# Side-chain swaps in a minibinder against a MazF-like toxin

The starting design is a helical minibinder of 74 residues that rests its second helix against a surface made mostly of loops. Its target is a PemK-like, MazF-like toxin of a type II toxin-antitoxin system from Bacillota. All structures and outcomes here come from computer models, and none has been measured.

Target sequence: MNELYNVVFVKEGYFRNNKNFIEMLDHNKPQKQSRRHYVFLQVQYKNNNILIPLRSKLRTNKGVGVIGFPVPSEKLPDAGLDYRKMLIINDTSYIEKPKHTRIPKSQQKILQNNYHKIKEEVTAYIKGYIKSALKNREKKDKKYIFSSLHNYHQELGILEVLEAREEAASTKE

Starting binder: SEEEIVEAFLELVEEDEDEAIDLLEQLFIAAMDGINGKSAKFSDEEIQELYELKQAGDYREFLELFFEYKRKNQ

A model of the two together, with the target as the first chain:
Amino acid sequence: MNELYNVVFVKEGYFRNNKNFIEMLDHNKPQKQSRRHYVFLQVQYKNNNILIPLRSKLRTNKGVGVIGFPVPSEKLPDAGLDYRKMLIINDTSYIEKPKHTRIPKSQQKILQNNYHKIKEEVTAYIKGYIKSALKNREKKDKKYIFSSLHNYHQELGILEVLEAREEAASTKE
Amino acid sequence: SEEEIVEAFLELVEEDEDEAIDLLEQLFIAAMDGINGKSAKFSDEEIQELYELKQAGDYREFLELFFEYKRKNQ
């Protein structure tokens, strides 16, 4: 059933309220970040609402692993989903569902046919990020150093674990 | 020339900053690995300097320093 596949926009207020976030597309340009050129594929990861941007040019790096999913069109042969730039937005008041699908039918078909695979790869990316961050290596791993997930340690449960470790280390001195 | 590359890059920043940043990220990752695996990789200190320049948006200095370290590490 294709109803689990969902394409959305993110409202300007989200970006305006989070200007301190790092590794964001069009950093500090909330109006541009919310424009129709930034269509997001919505997926769920545990209790988190994950939004993955569809880019007109998806860049890949050899030897970095799975960091995106190609979604080509005739006009944009290099288009794809960028896992490194995903957002976690649990306040759905920041999310706008378009009345009409805003991407070519060829791209819609690719997303529909591969939704399950994309969800598996997104889950793997997030799990790998968490593992790296719990080892304090998320800014040393090529796969994660430029990830927007640096902004979401609270949503991912990373912040709680790291704070508990700091408290335990302080009390043992 | 390296200066011509720097100037072309800065023009790209004005046209499409996300594309320019993607290219900087590719250069950064190459520095972490050593250029095509055929040269010594950049030191941790050199990598940290480039990271800080990227985060500050100092793209001219990033590229100038990248080329300096690339020459040093060949």

Much of helix 2 is acidic where it faces the target. Binder Glu17 pairs with target Lys29, Glu19 with Lys57 and Arg59, Asp22 with Arg55 and Arg84, and Glu25 with Arg84 and Lys85. Further along, binder Phe28, Ile29 and Met32 lie against a patch that includes target Val64, Lys142, Ile145 and Phe146. From helix 3, binder Tyr51 joins this patch and Lys54 pairs with target Glu23.

Each round alters the current lead, the best design so far, and is compared with it.

## Round 1: Ile29→Leu

This swap in helix 2 is predicted to be neutral. Isoleucine touches target Asn61, Val64 and Lys142, while leucine trades Val64 for Phe146. The two isomers seem to offer equally useful hydrophobic surface, and the starting design remains the lead.

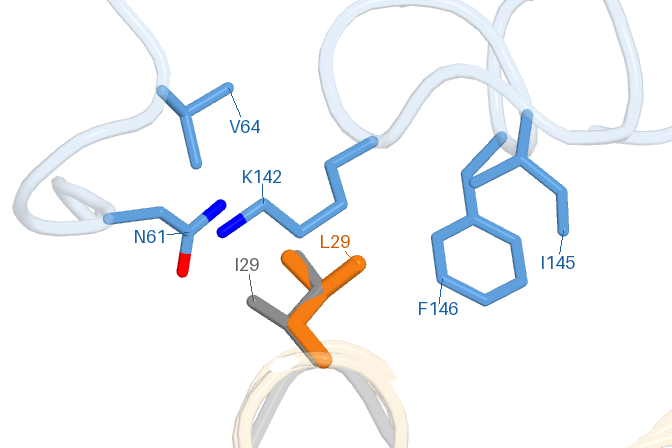
Binder Ile29→Leu near target Asn61, Val64, Lys142 and Phe146, with the old side chain in gray, the new one in orange and target residues in blue. Dashes in these pictures mark polar contacts in a single prediction; only those that persist from model to model count as bonds in the text.

## Round 2: Ala8→Lys

The modelled interface is essentially unchanged. Binder position 8 lies in helix 1, where neither alanine nor lysine makes lasting contact with the target. Alanine stays.

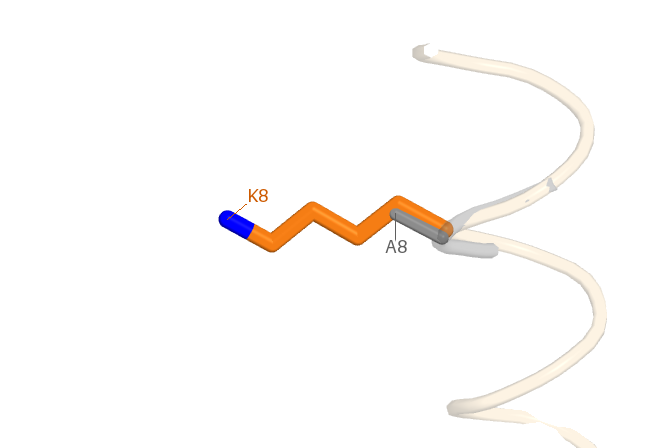
Binder Ala8→Lys, with no target residue near enough to be shown.

## Round 3: Asp33→Ser

Serine is expected to bind about as well as aspartate. The acid, on helix 2, rests against target Lys142 and forms a salt bridge, which serine replaces with a hydrogen bond. A small polar partner appears sufficient for this lysine, but the lead does not change.

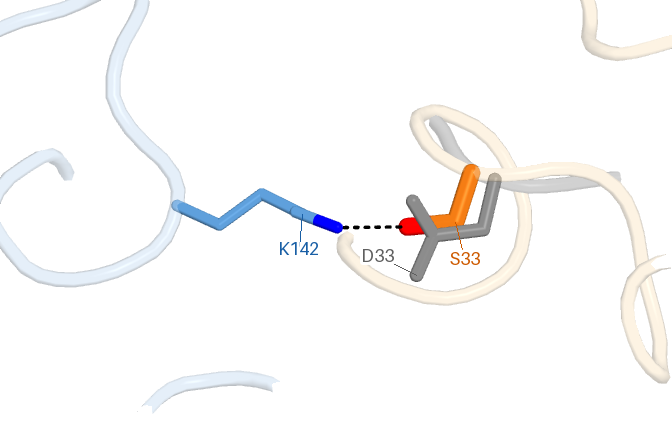
Binder Asp33→Ser beside target Lys142.

## Round 4: Glu25→Asp

Shortening this helix 2 acid is predicted to be neutral. It loses the salt bridges to target Arg84 and Lys85, still touches Phe146, and remains near the like charge of Glu23. Elsewhere, binder Gln55 gains a hydrogen bond to target Glu23, and binder Ile29 leaves target Val64. The lost bridges may be worth little, or may be compensated. Glutamate is retained.

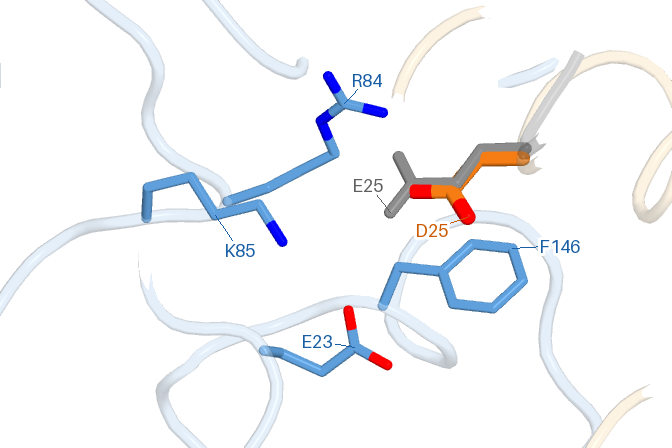
Binder Glu25→Asp among target Glu23, Arg84, Lys85 and Phe146.

## Round 5: Phe28→Ile/Asp33→Ser

Together these swaps are predicted to stabilize the complex, and the variant becomes the current lead. Binder Phe28 touches target Ile145 and Phe146, whereas isoleucine touches only Phe146. Ser33 again exchanges the salt bridge to target Lys142 for a hydrogen bond. Binder Met32 now reaches target Ile145, and binder Tyr51 hydrogen-bonds to target Glu23.

Serine alone was neutral, which points to Ile28 or to the combination. Perhaps the smaller side chain lets its neighbors settle closer to the target.

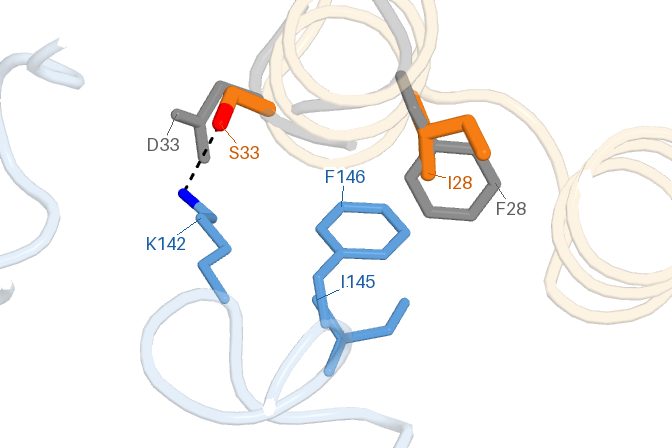
Binder Phe28→Ile/Asp33→Ser with target Lys142, Ile145 and Phe146.

## Round 6: Gln26→Glu/Ile29→Leu

The pair leaves predicted binding about where it was and is not kept. Binder Gln26 only grazes target Arg59, Thr60 and Asn61, while glutamate forms a salt bridge with Arg59. However, binder Asp22 loses its bridge to target Arg84, and Leu29 gives up target Val64. The gain and losses may cancel.

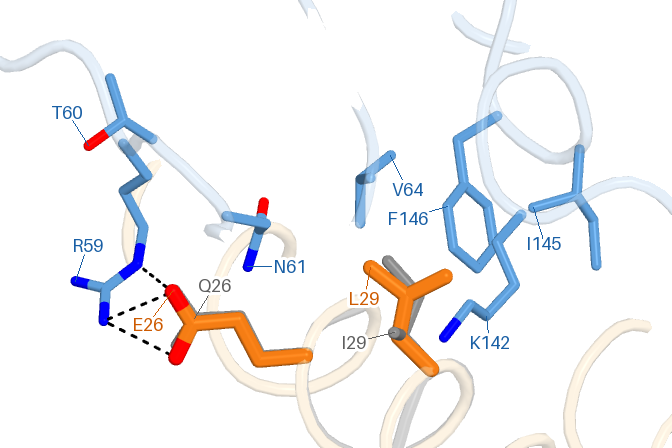
Binder Gln26→Glu/Ile29→Leu near target Arg59, Asn61, Val64 and Phe146.

## Round 7: Glu25→Ile/Lys54→Ile

The modelled interface deteriorates sharply, so both swaps are dropped. Ile25 keeps contact with target Phe146 but cannot pair with Arg84 or Lys85. Ile54, in helix 3, loses the salt bridge to target Glu23 and scarcely reaches Phe146. The disturbance spreads along helix 2, where binder Asp18, Asp22 and Ile29 lose target Leu25, Arg84 and Phe146, respectively.

Charged contacts seem to have been surrendered with no new packing in return, though the blame cannot be assigned to either swap.

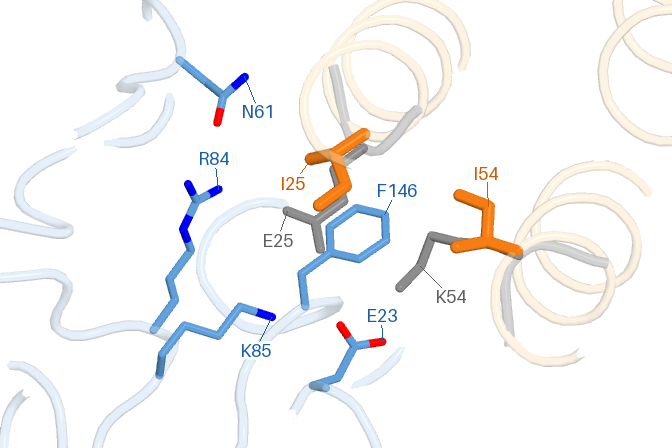
Binder Glu25→Ile/Lys54→Ile with target Glu23, Arg84, Lys85 and Phe146.

## Round 8: Ile29→Leu

On the current lead, this swap is again predicted to be neutral. Ile29 now touches target Phe146 as well as Asn61, Val64 and Lys142, and leucine keeps all but Val64. That contact looks dispensable, although isoleucine stays.

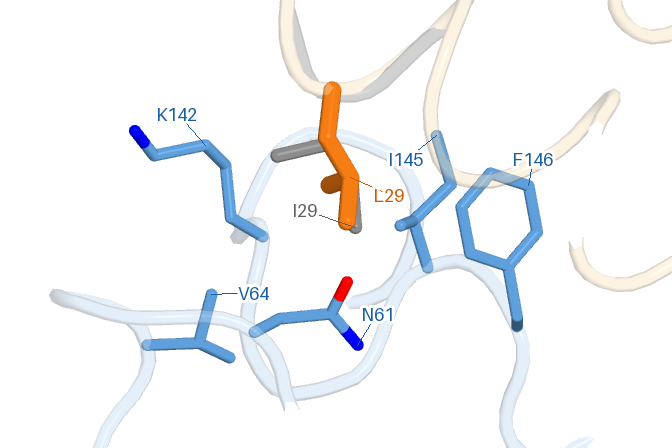
Binder Ile29→Leu against target Asn61, Val64, Lys142 and Phe146.

## Round 9: Ile29→Thr

Threonine is predicted to destabilize the complex severely and is rejected. The variant cannot be placed on the target with confidence, so its contacts are unknown. Threonine is branched like isoleucine, but smaller and polar. Since leucine is tolerated, the site between target Asn61, Val64, Lys142 and Phe146 probably needs hydrophobic bulk more than one exact shape.

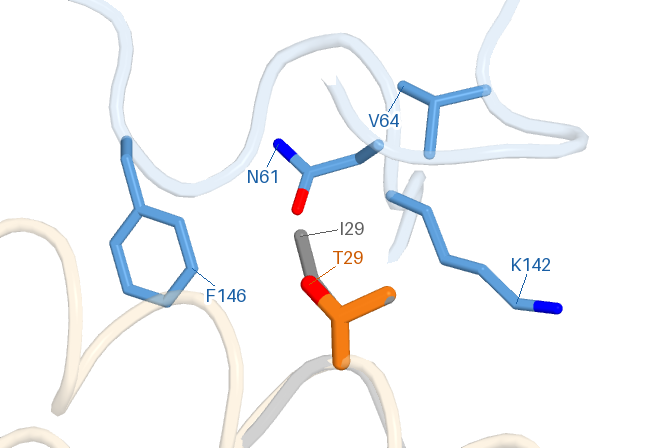
Binder Ile29→Thr, laid onto the earlier design's pose, near target Asn61, Val64, Lys142 and Phe146.

## Round 10: Ala8→Lys

Lysine at binder position 8 once more makes no appreciable difference to predicted binding. As with alanine, it finds no stable partner on the target, and the lead stands.

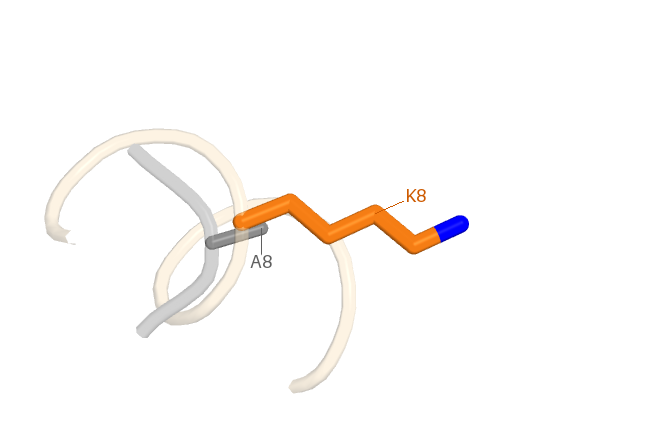
Binder Ala8→Lys, with no target residue within drawing distance.

## Round 11: Glu19→Asp

This swap in helix 2 is predicted to be beneficial and is carried forward. Both acids form salt bridges with target Lys57 and Arg59, but aspartate also nestles against Lys57. Being shorter and less flexible, it may hold the same charge in place more snugly and with less loss of freedom.

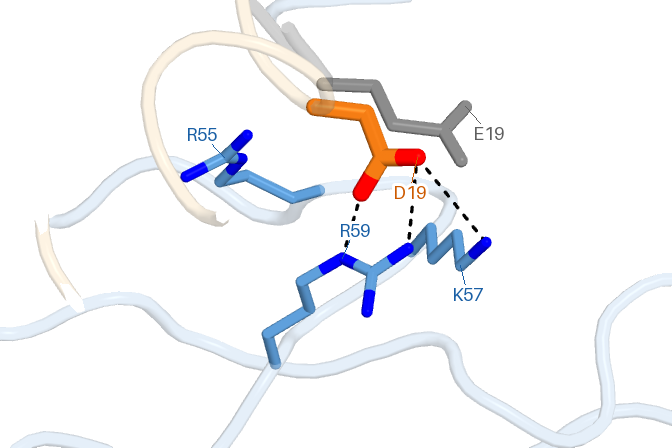
Binder Glu19→Asp facing target Arg55, Lys57 and Arg59.

## Round 12: Lys54→Leu/Gln55→Leu

These helix 3 swaps are predicted to be neutral and are not adopted. Leu54 loses the salt bridge to target Glu23 and most of the contact with Phe146. Leu55 rests on target Ile22, which glutamine only brushed, and binder Tyr51 gains contact with target Lys139. The bridge from Lys54 is therefore not essential in this setting, possibly because new packing makes up for it.

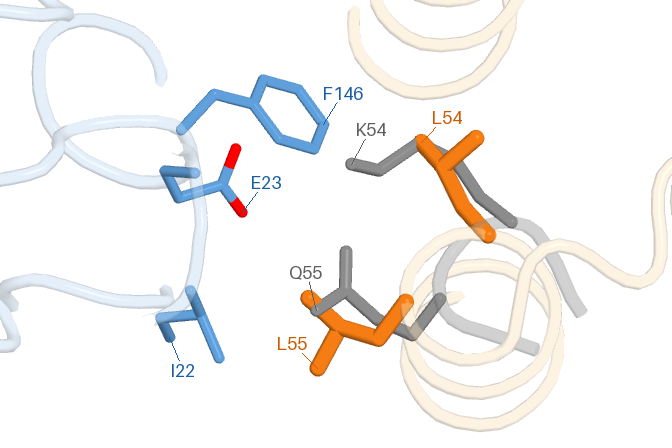
Binder Lys54→Leu/Gln55→Leu with target Ile22, Glu23 and Phe146.

## Round 13: Asp19→Trp

The tryptophan variant is expected to be a weaker binder, so aspartate stays. The ring lies against target Lys57 and Arg59, and binder Gln26 also settles onto Arg59, but the salt bridges from position 19 are gone. Aromatic rings can interact well with positive side chains, yet this site apparently prefers an acid.

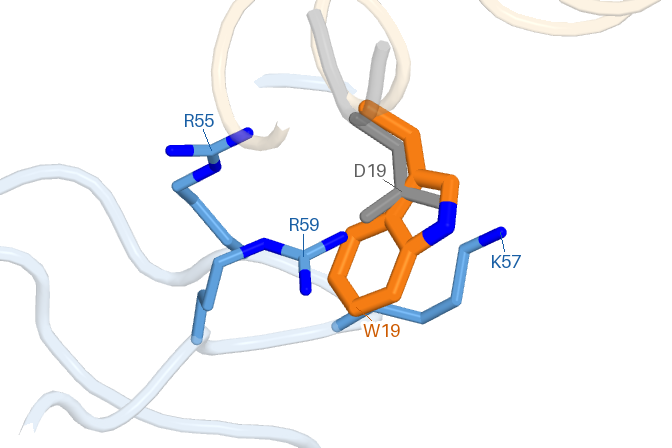
Binder Asp19→Trp facing target Arg55, Lys57 and Arg59.

## Round 14: Leu23→Ile

The modelled interface neither improves nor deteriorates appreciably. Either isomer at this helix 2 position leans on target Arg59, which seems indifferent to where the side chain branches. Leucine remains in the lead.

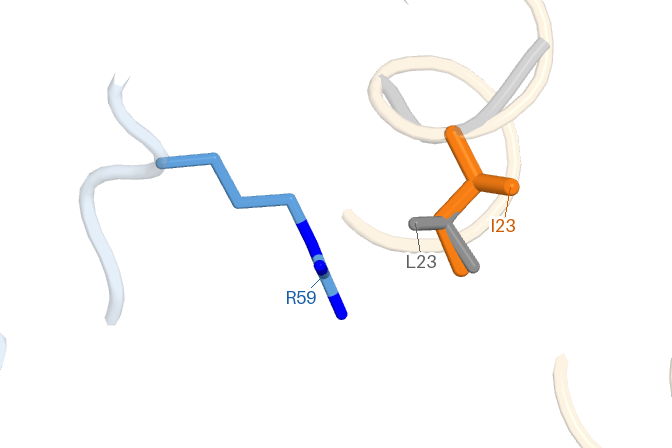
Binder Leu23→Ile beside target Arg59.

## Round 15: Asp18→Asn

Removing this charge from helix 2 is predicted to be deleterious, and the swap is discarded. Asp18 touches target Leu25 and Asp26 and hydrogen-bonds to Tyr38 and the Asp26 backbone, despite the like charge of Asp26. Asparagine packs less against Asp26, but keeps those hydrogen bonds and replaces the repulsion with a further one.

The contacts do not readily explain the loss. One possibility is that the wider basic surroundings, including target Arg55, favor a negative charge.

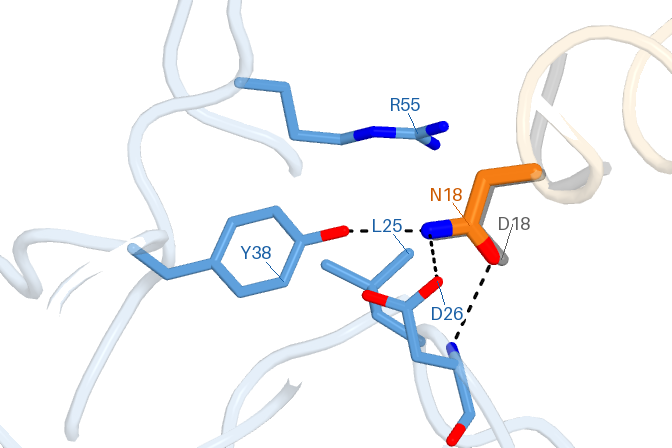
Binder Asp18→Asn among target Leu25, Asp26, Tyr38 and Arg55.

## Round 16: Asp18→Lys

Lysine is expected to make a far weaker binder and is also set aside. It might seem a natural partner for target Asp26, but modelling finds no reliable arrangement of the complex. Together with the asparagine result, this suggests a preference for a compact acid. Lysine reverses the charge, adds length and cannot accept hydrogen bonds as aspartate does.

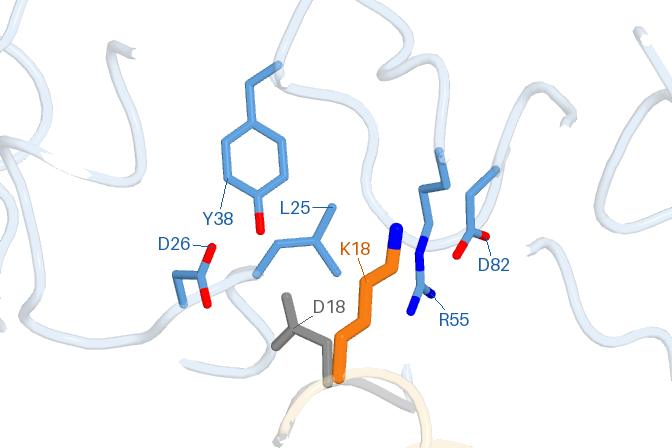
Binder Asp18→Lys, overlaid on the earlier design's pose, near target Leu25, Asp26, Tyr38 and Arg55.

## Round 17: Glu17→Asp/Ile28→Leu

This combination is predicted to destabilize the complex, leaving the lead unchanged. Asp17 still touches target Lys29, but loses glutamate's salt bridge and sits near the like charge of target Asp26. Leu28 contacts target Phe146, as isoleucine does. Binder Tyr51 gains target Lys139, while binder Asp22 loses its bridge to target Arg84. Poorer charge pairing is a plausible cause, but neither swap is tested alone.

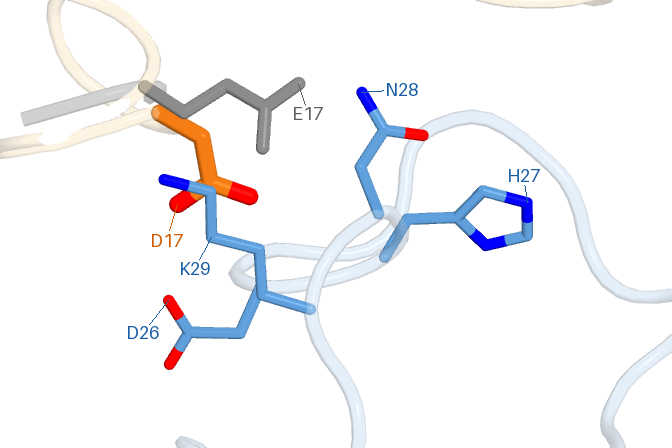
Binder Glu17→Asp with target Asp26, His27, Asn28 and Lys29.

## Round 18: Glu25→Phe

The modelled interface improves, and this variant becomes the current lead. Phenylalanine gives up the salt bridges to target Arg84 and Lys85, but removes the charge near Glu23 and packs against Asn61, Ile67, Arg84 and Phe146. Binder Ile21, Ile28 and Asp44 gain contacts with target Phe146, Ile145 and Lys140, respectively. In exchange, binder Glu17 loses its bridge to target Lys29, and binder Asp18 loses its packing on target Asp26 and its hydrogen bond to Tyr38.

The ring appears to fill space that neither acid, nor the isoleucine of round 7, could reach. Its size and shape probably matter as well as its hydrophobicity.

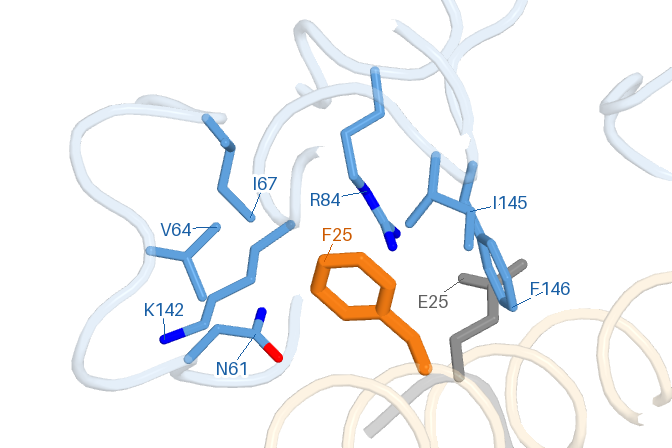
Binder Glu25→Phe among target Asn61, Ile67, Arg84 and Phe146.

## The resulting design

The best design overall carries Glu19→Asp/Glu25→Phe/Phe28→Ile/Asp33→Ser. It is expected to be a much stronger binder than the starting design, and its interface is modelled with confidence.

Final binder: SEEEIVEAFLELVEEDEDDAIDLLFQLIIAAMSGINGKSAKFSDEEIQELYELKQAGDYREFLELFFEYKRKNQ

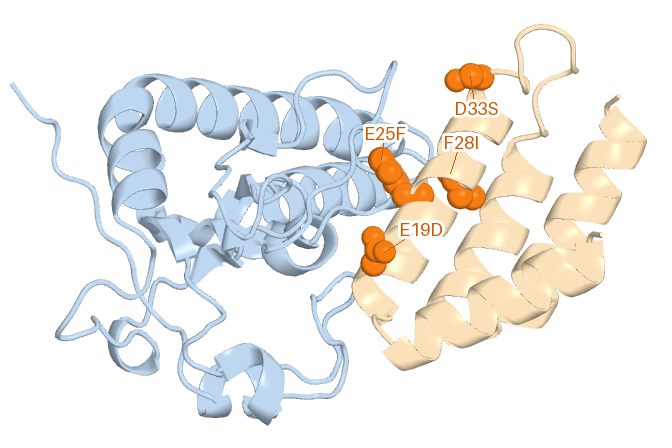
The whole final complex, with the target in pale blue, the binder in pale orange and side chains that differ from the start as orange spheres.

## What this target wants from a binder

The predictions favor a helix with short acids at one end of its binding face and hydrophobic residues further along. Binder Asp18 sits at the target loop bearing Leu25 and Asp26, and Asp19 pairs with target Lys57 and Arg59. Binder Asp22 bridges target Arg55 and Arg84, though it is never varied.

Around target Phe146, the models favor an aromatic ring at binder position 25, isoleucine at 28 (tested alongside Ser33), and isoleucine or leucine at 29. Binder Ile21, Met32 and Tyr51 extend this packing. There is more latitude at binder position 23, which accepts leucine or isoleucine, and at 33, which accepts aspartate or serine.

The predictions argue against neutralizing or reversing the charge at binder position 18, replacing the acid at 19 with a bulky ring, or putting a small polar residue at 29. The pairs Glu25→Ile/Lys54→Ile and Glu17→Asp/Ile28→Leu are also disfavored. Salt bridges are best judged site by site: the models favor keeping those at position 19, while those at 25 are worth trading for a ring that fits.